Designing a minibinder against a Fic/DOC family protein

A histidine on one of the target's helices sits amid a cluster of polar and aromatic side chains from the starting binder. The target is a gammaproteobacterial Fic/DOC family protein, and the binder has 88 residues. All structures and binding changes here are computed predictions, not measurements.

Target: MRDKYGVEQDTYCYSESTVLKNLLNIRNLEELEEAEAEFILTRVQSYEPIFTNFDLNHLKTIHYHLFQDLYSWAGQIRTVDISKGNSRFCTTSRIEPEAEKLLAALNETSLSTMNQDEVASTIAEFYCDLNVVHPFRDGNGRTQRLFFDEFVGNHHYKINWDLVSRDEWVEANIAGFHCDYSLMTHIFARTIYSY

Starting binder: MSLEDFKTSPKDVDFDPDEVDEPSKNQKLFEEVFEELEDELEEIRKGVPDDDFDELEEKIKELVKEYFDGGIPEEDLEKLAKWIRIIV

Computed backbone of the complex, before any changes:
Amino acid sequence: MRDKYGVEQDTYCYSESTVLKNLLNIRNLEELEEAEAEFILTRVQSYEPIFTNFDLNHLKTIHYHLFQDLYSWAGQIRTVDISKGNSRFCTTSRIEPEAEKLLAALNETSLSTMNQDEVASTIAEFYCDLNVVHPFRDGNGRTQRLFFDEFVGNHHYKINWDLVSRDEWVEANIAGFHCDYSLMTHIFARTIYSY
Amino acid sequence: MSLEDFKTSPKDVDFDPDEVDEPSKNQKLFEEVFEELEDELEEIRKGVPDDDFDELEEKIKELVKEYFDGGIPEEDLEKLAKWIRIIV
Repeated sequence: MRDKYGVEQDTYCYSESTVLKNLLNIRNLEELEEAEAEFILTRVQSYEPIFTNFDLNHLKTIHYHLFQDLYSWAGQIRTVDISKGNSRFCTTSRIEPEAEKLLAALNETSLSTMNQDEVASTIAEFYCDLNVVHPFRDGNGRTQRLFFDEFVGNHHYKINWDLVSRDEWVEANIAGFHCDYSLMTHIFARTIYSY
Repeated sequence: MSLEDFKTSPKDVDFDPDEVDEPSKNQKLFEEVFEELEDELEEIRKGVPDDDFDELEEKIKELVKEYFDGGIPEEDLEKLAKWIRIIV
């Protein structure tokens, strides 16, 4: 059985298992997933947006907030290389420089000078490129979605996630991983709105 | 899909290559090039400081251009070089 990221045996998992070591001492995958969902829901609902720079430290803060009940490494950059299927993610030694470069560019971006299509394509490219970096052992997607939800909110936009199907989102992320941003741009063009 | 569902789903929303029946054009191109040039790319990575993005990307572009004998469109080269830089 292959784990989510294609890591067969590493220090993040229990011995000879694909189950991540966790603060609840859960050793069964389905049980951990169920517990994770319950704890994450509570943490998402209690998240308070902060007026701050949208840098790597902020991304780590969001990951810690979401995963602090589950993993001792919540909020910490991974120390193992990971892959999903044939797709490898950023090599561990390069995570911090790549994430810092990307997020510095994001913080210098002024959405107020852009029309709707420009906002959508800009967010899509940043979102997909950060996904290639994949800074954490797990929880990158949920962390990333909350991060960008807060980012556009800081610029007086909202994302209407109700308009996105699961299949459509997965397809857009796969394409965007290989720098084909068109599907993700289409999603954000119809879901991002000013308020 | 609700905001809470989208923000809290533990595993299936972000990326699942097992659900892709046929790889996209870019996926085929990027992964084939990386596999073919992996040893050369590893040597470039080892020889360039991790935060020297300009040098790393320039060496990657030179290698990719050579691989395609100059026959790669500039837009594809820029995207491929960026992608390789991030994952190398």

Substitutions are always in the binder, and each round is compared with the working design, the best so far.

Round 1. Problem: Could you check whether F53T gives the target a stronger partner? Solution: Yes, a stronger one is predicted, and T53 is carried forward. In helix 4, phenylalanine lies against target P97, E98 and K101; threonine keeps P97 and K101. Binder D54 gains a salt bridge to K101, suggesting that a smaller, polar neighbor suits this charged patch.

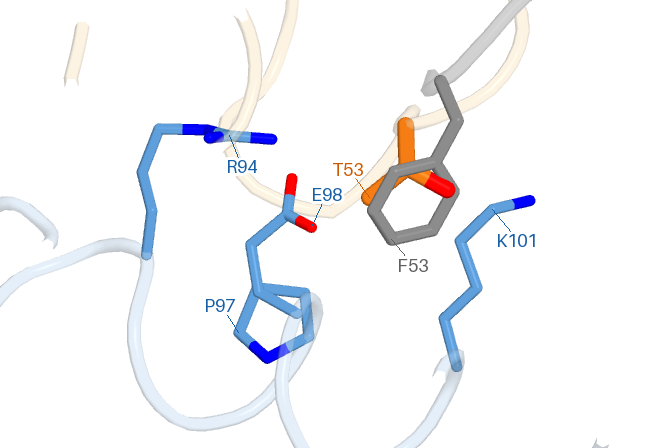
F53T beside target R94, P97, E98 and K101, with the old side chain gray, the new one orange and target residues blue. These views use one predicted model apiece and draw its polar contacts as dashes; a bond that most other predictions lack is treated as absent in the text.

Round 2. Problem: Are F6W, V13D and I87N likely to make the binder stickier? Solution: No, likely less sticky, so they are dropped. W6 adds target R145 to its neighbors V44, R142 and L146. D13 trades target R166 for K84 and R142, while N87 stays against target R88. Binder E31 and D50 lose hydrogen bonds to target H178 and S93, but no single substitution can be blamed.

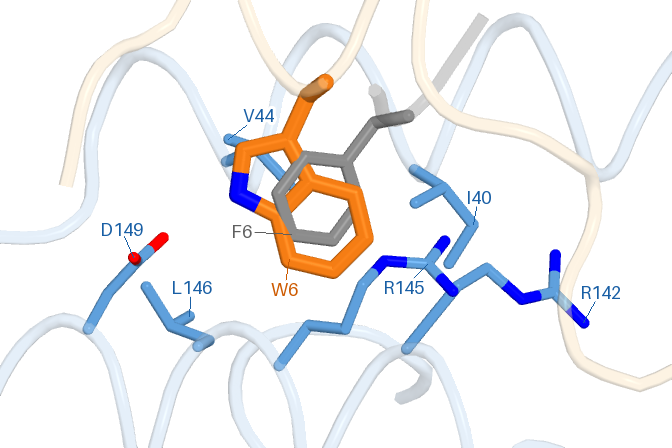
F6W near target V44, R142, R145 and L146.

Round 3. Problem: After Q27K, does the binder bind more or less avidly? Solution: Apparently neither; predicted binding is unchanged, and Q27 stays. Both side chains rest against target H178 from helix 3, so the added charge seems to offer little.

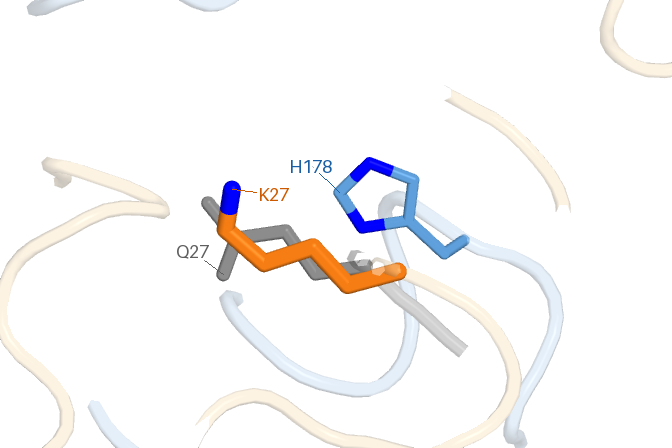
Q27K beside target H178.

Round 4. Problem: Do D12Q, D14N and K79Y give the target a stronger partner? Solution: No, a far weaker one is predicted, and they are discarded. The loop aspartates lose a salt bridge to target R166 and a hydrogen bond to the G141 backbone. Y79 keeps target C179 but loses Y181, and the binder shifts position. Removing negative charge near target arginines may contribute.

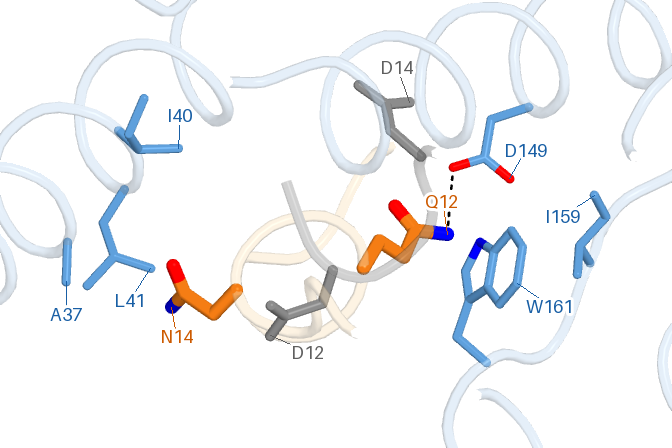
D14N and D12Q with target A37, I40, L41, D149 and W161, the old binder overlaid on the new pose.

Round 5. Problem: Are D5N, F6L and F30L likely to make the binder stickier? Solution: No, likely less sticky; none is kept. N5 removes a like-charge pairing with target D162. However, L6 exchanges target V44, R142 and L146 for R145, and L30 keeps target H178 but loses C179. Losing the aromatic rings plausibly outweighs any electrostatic relief.

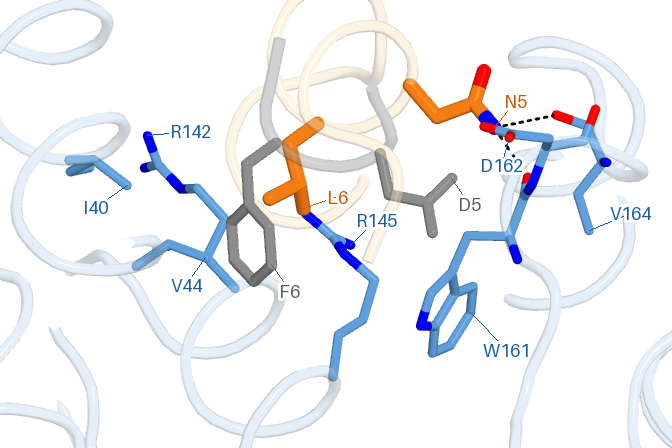
F6L and D5N near target V44, R142, R145, W161 and D162.

Round 6. Problem: After L3I, does the binder bind more or less avidly? Solution: Neither, by prediction, so L3 remains. Leucine in helix 1 rests on target V44, which isoleucine only grazes. That contact seems to matter little here.

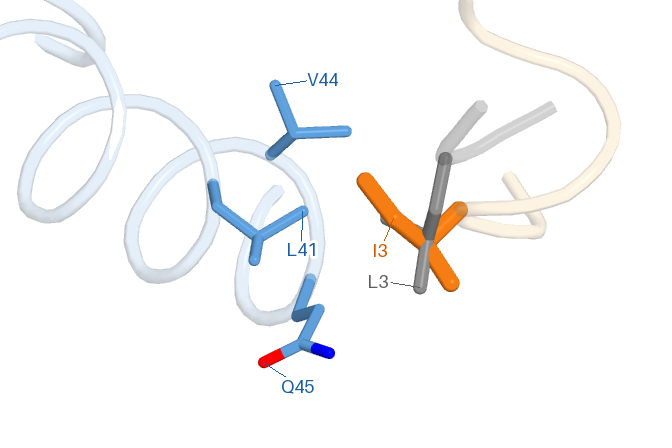
L3I near target L41, V44 and Q45.

Round 7. Problem: Would you check whether D12N, D50P and R85Y give the target a stronger partner? Solution: No, the modelled partner is far weaker, and all are dropped. N12 loses the salt bridge to target R166, and P50 abandons target S93 and R94. Y85 replaces a salt bridge to target E98 with a hydrogen bond. The binder shifts, perhaps because several polar anchors change together.

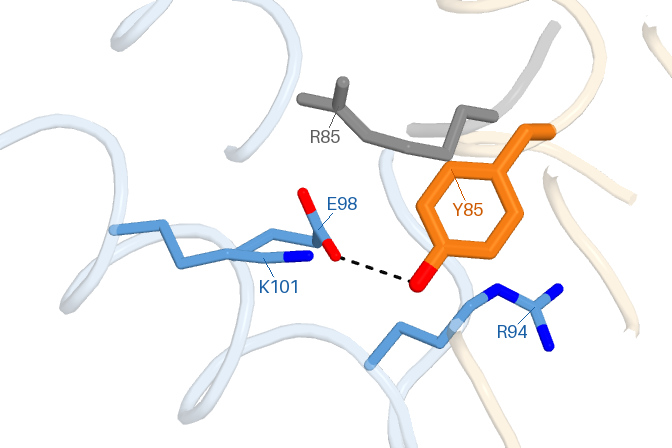
R85Y beside target R94, E98 and K101.

Round 8. Problem: Are D14Y, D16S and K25M likely to make the binder stickier? Solution: No, likely unchanged, and the working design stands. Y14 leaves target G141 for K84, S16 hydrogen-bonds to the K84 backbone, and position 25 makes no lasting contact either way. Aspartate at 14 thus appears replaceable, at least in this combination.

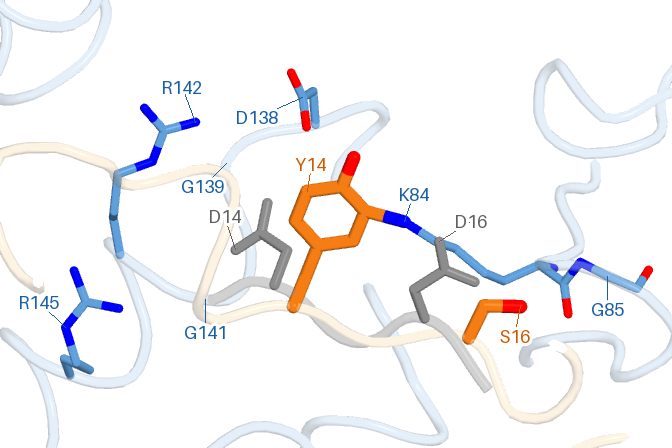
D14Y and D16S near target K84, G85, G141 and R145.

Round 9. Problem: After F6W, K7L and E19K, does the binder bind more or less avidly? Solution: More avidly, the prediction suggests, and all three are carried forward. W6 settles against target R145, W161, V164, S165 and W169, hydrogen-bonding to the W161 backbone. L7 leaves target L41 and takes over the former F6 site at V44, R142 and L146. K19 gives up a salt bridge to target R166. F6W also appears in the unfavorable round 2, so its value may depend on leucine filling the neighboring site.

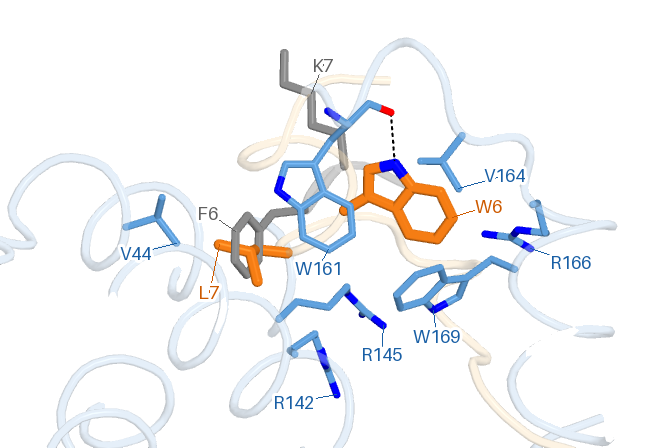
F6W and K7L among target V44, R142, R145, W161, V164 and W169.

Round 10. Problem: Do D18H, D51F and K82F give the target a stronger partner? Solution: No, a weaker one is expected, so they are set aside. H18 loses target G85, and F51 finds no lasting contact. In helix 5, F82 still touches target D129 but forfeits lysine's salt bridges to E125 and D129 and its hydrogen bond to Y181. An uncharged ring in this acidic patch is a plausible cause.

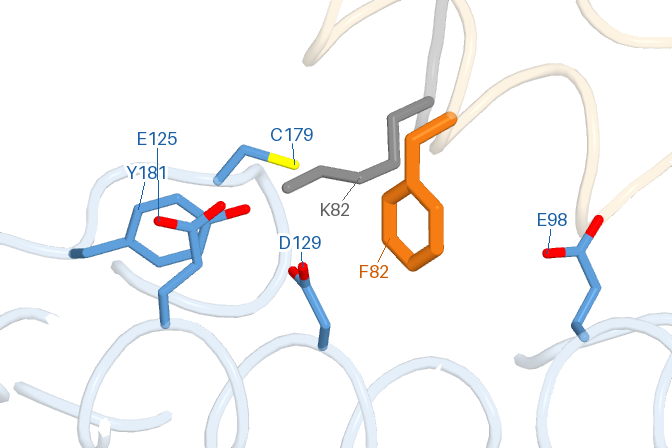
K82F near target E125, D129 and Y181.

Round 11. Problem: Are S9N, P23V and Q27K likely to make the binder stickier? Solution: Yes, likely stickier, and all join the working design. N9 loses a hydrogen bond to target R166, while K27 stays against target H178. Valine at the end of helix 2 reaches target E171 and I174, where proline has no steady contact. Since Q27K alone is neutral in round 3, this new packing is a reasonable but unproven explanation.

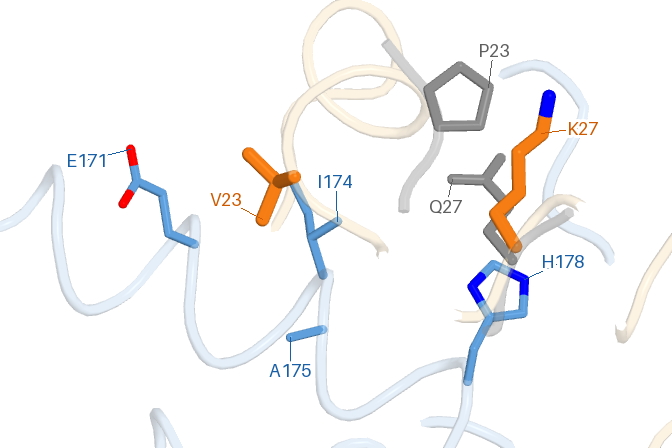
P23V and Q27K near target E171, I174 and H178, the old binder overlaid on the new pose.

Round 12. Problem: After L7I, F15L and E31D, does the binder bind more or less avidly? Solution: Predicted binding looks unchanged, so none is adopted. I7 keeps leucine's contacts and adds target L66. L15 retains target K84, I174 and F177, trading S87 for F89. The shorter D31 loses its hydrogen bond to target H178. These changes may be minor or may offset one another.

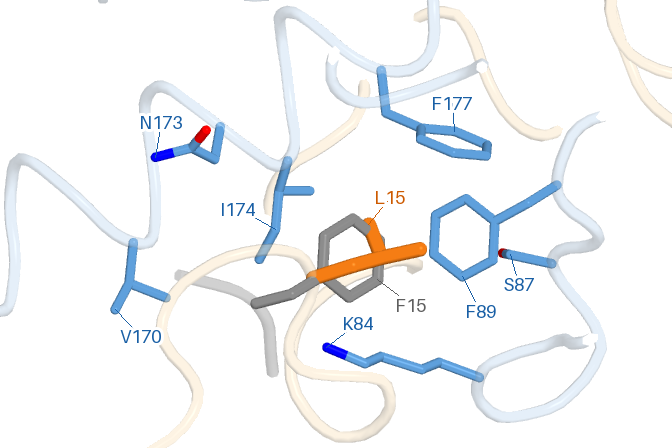
F15L among target K84, S87, F89, I174 and F177.

Round 13. Problem: Could you check whether F30A gives the target a stronger partner? Solution: No, a weaker one is predicted, and F30 stays. Its ring covers target H178 and C179, whereas alanine scarcely reaches H178. This lone substitution suggests that the bulk matters, consistent with F30L in round 5.

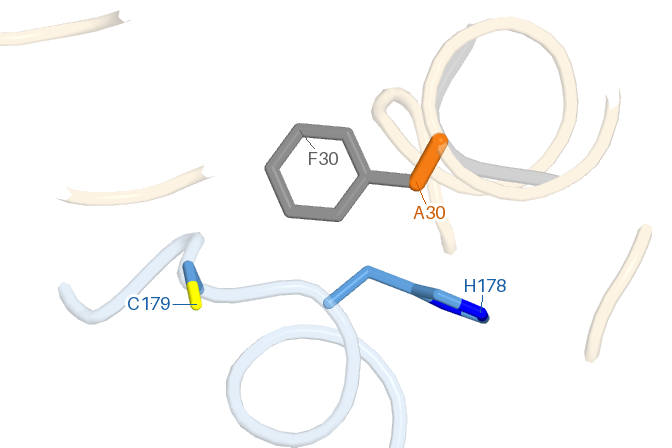
F30A beside target H178 and C179.

Round 14. Problem: Are V13D, F15I and F34W likely to make the binder stickier? Solution: No, likely unchanged; the working design is retained. D13 forms a salt bridge with target K84 as binder D12 switches from K84 to R145. I15 keeps target F177 and gains F89 but loses K84, S87 and I174. W34 leans more fully on target R88. Gains and losses may balance.

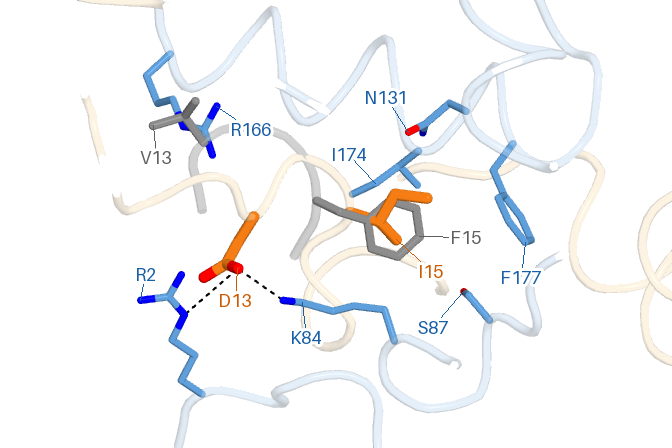
F15I and V13D near target K84, S87, R166, I174 and F177.

Round 15. Problem: After L56T, does the binder bind more or less avidly? Solution: Apparently neither; modelled binding holds steady, and L56 stays. Threonine in helix 4 largely gives up leucine's contact with target R94, but binder V88 now touches that arginine, possibly compensating.

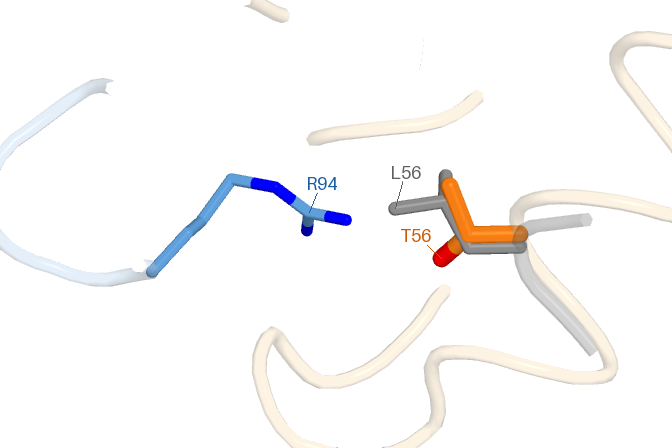
L56T beside target R94.

The best design comes from round 11. It carries F6W, K7L, S9N, E19K, P23V, Q27K and F53T, and is predicted to bind far better than the start, with a confidently modelled interface.

Final binder: MSLEDWLTNPKDVDFDPDKVDEVSKNKKLFEEVFEELEDELEEIRKGVPDDDTDELEEKIKELVKEYFDGGIPEEDLEKLAKWIRIIV

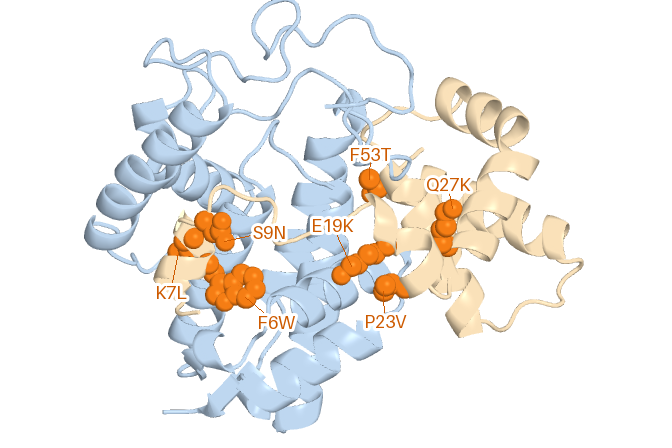
The final complex, with the target pale blue, the binder pale orange and side chains that differ from the start as orange spheres.

The predictions favor a binder that combines hydrophobic packing with matched charges. The clearest evidence, from single substitutions, supports phenylalanine at binder position 30 over target H178 and C179, and threonine rather than phenylalanine at 53 beside target K101. Grouped substitutions support tryptophan at 6 near target W161 and W169, paired with an aliphatic residue at 7 on target V44 and L146, and valine at 23 against target I174. Binder position 15 accepts several hydrophobic side chains against target F177, while W83 and I86, never varied, pack on target F177 and V133 respectively.

The favored designs also keep binder K82 at target E125 and D129, R85 at target E98, D50 at target S93 and R94, and D12 near the target's basic residues. The predictions argue against shrinking F30 or neutralizing these charges. Both of the largest predicted losses remove D12, although each charge is changed only alongside other substitutions.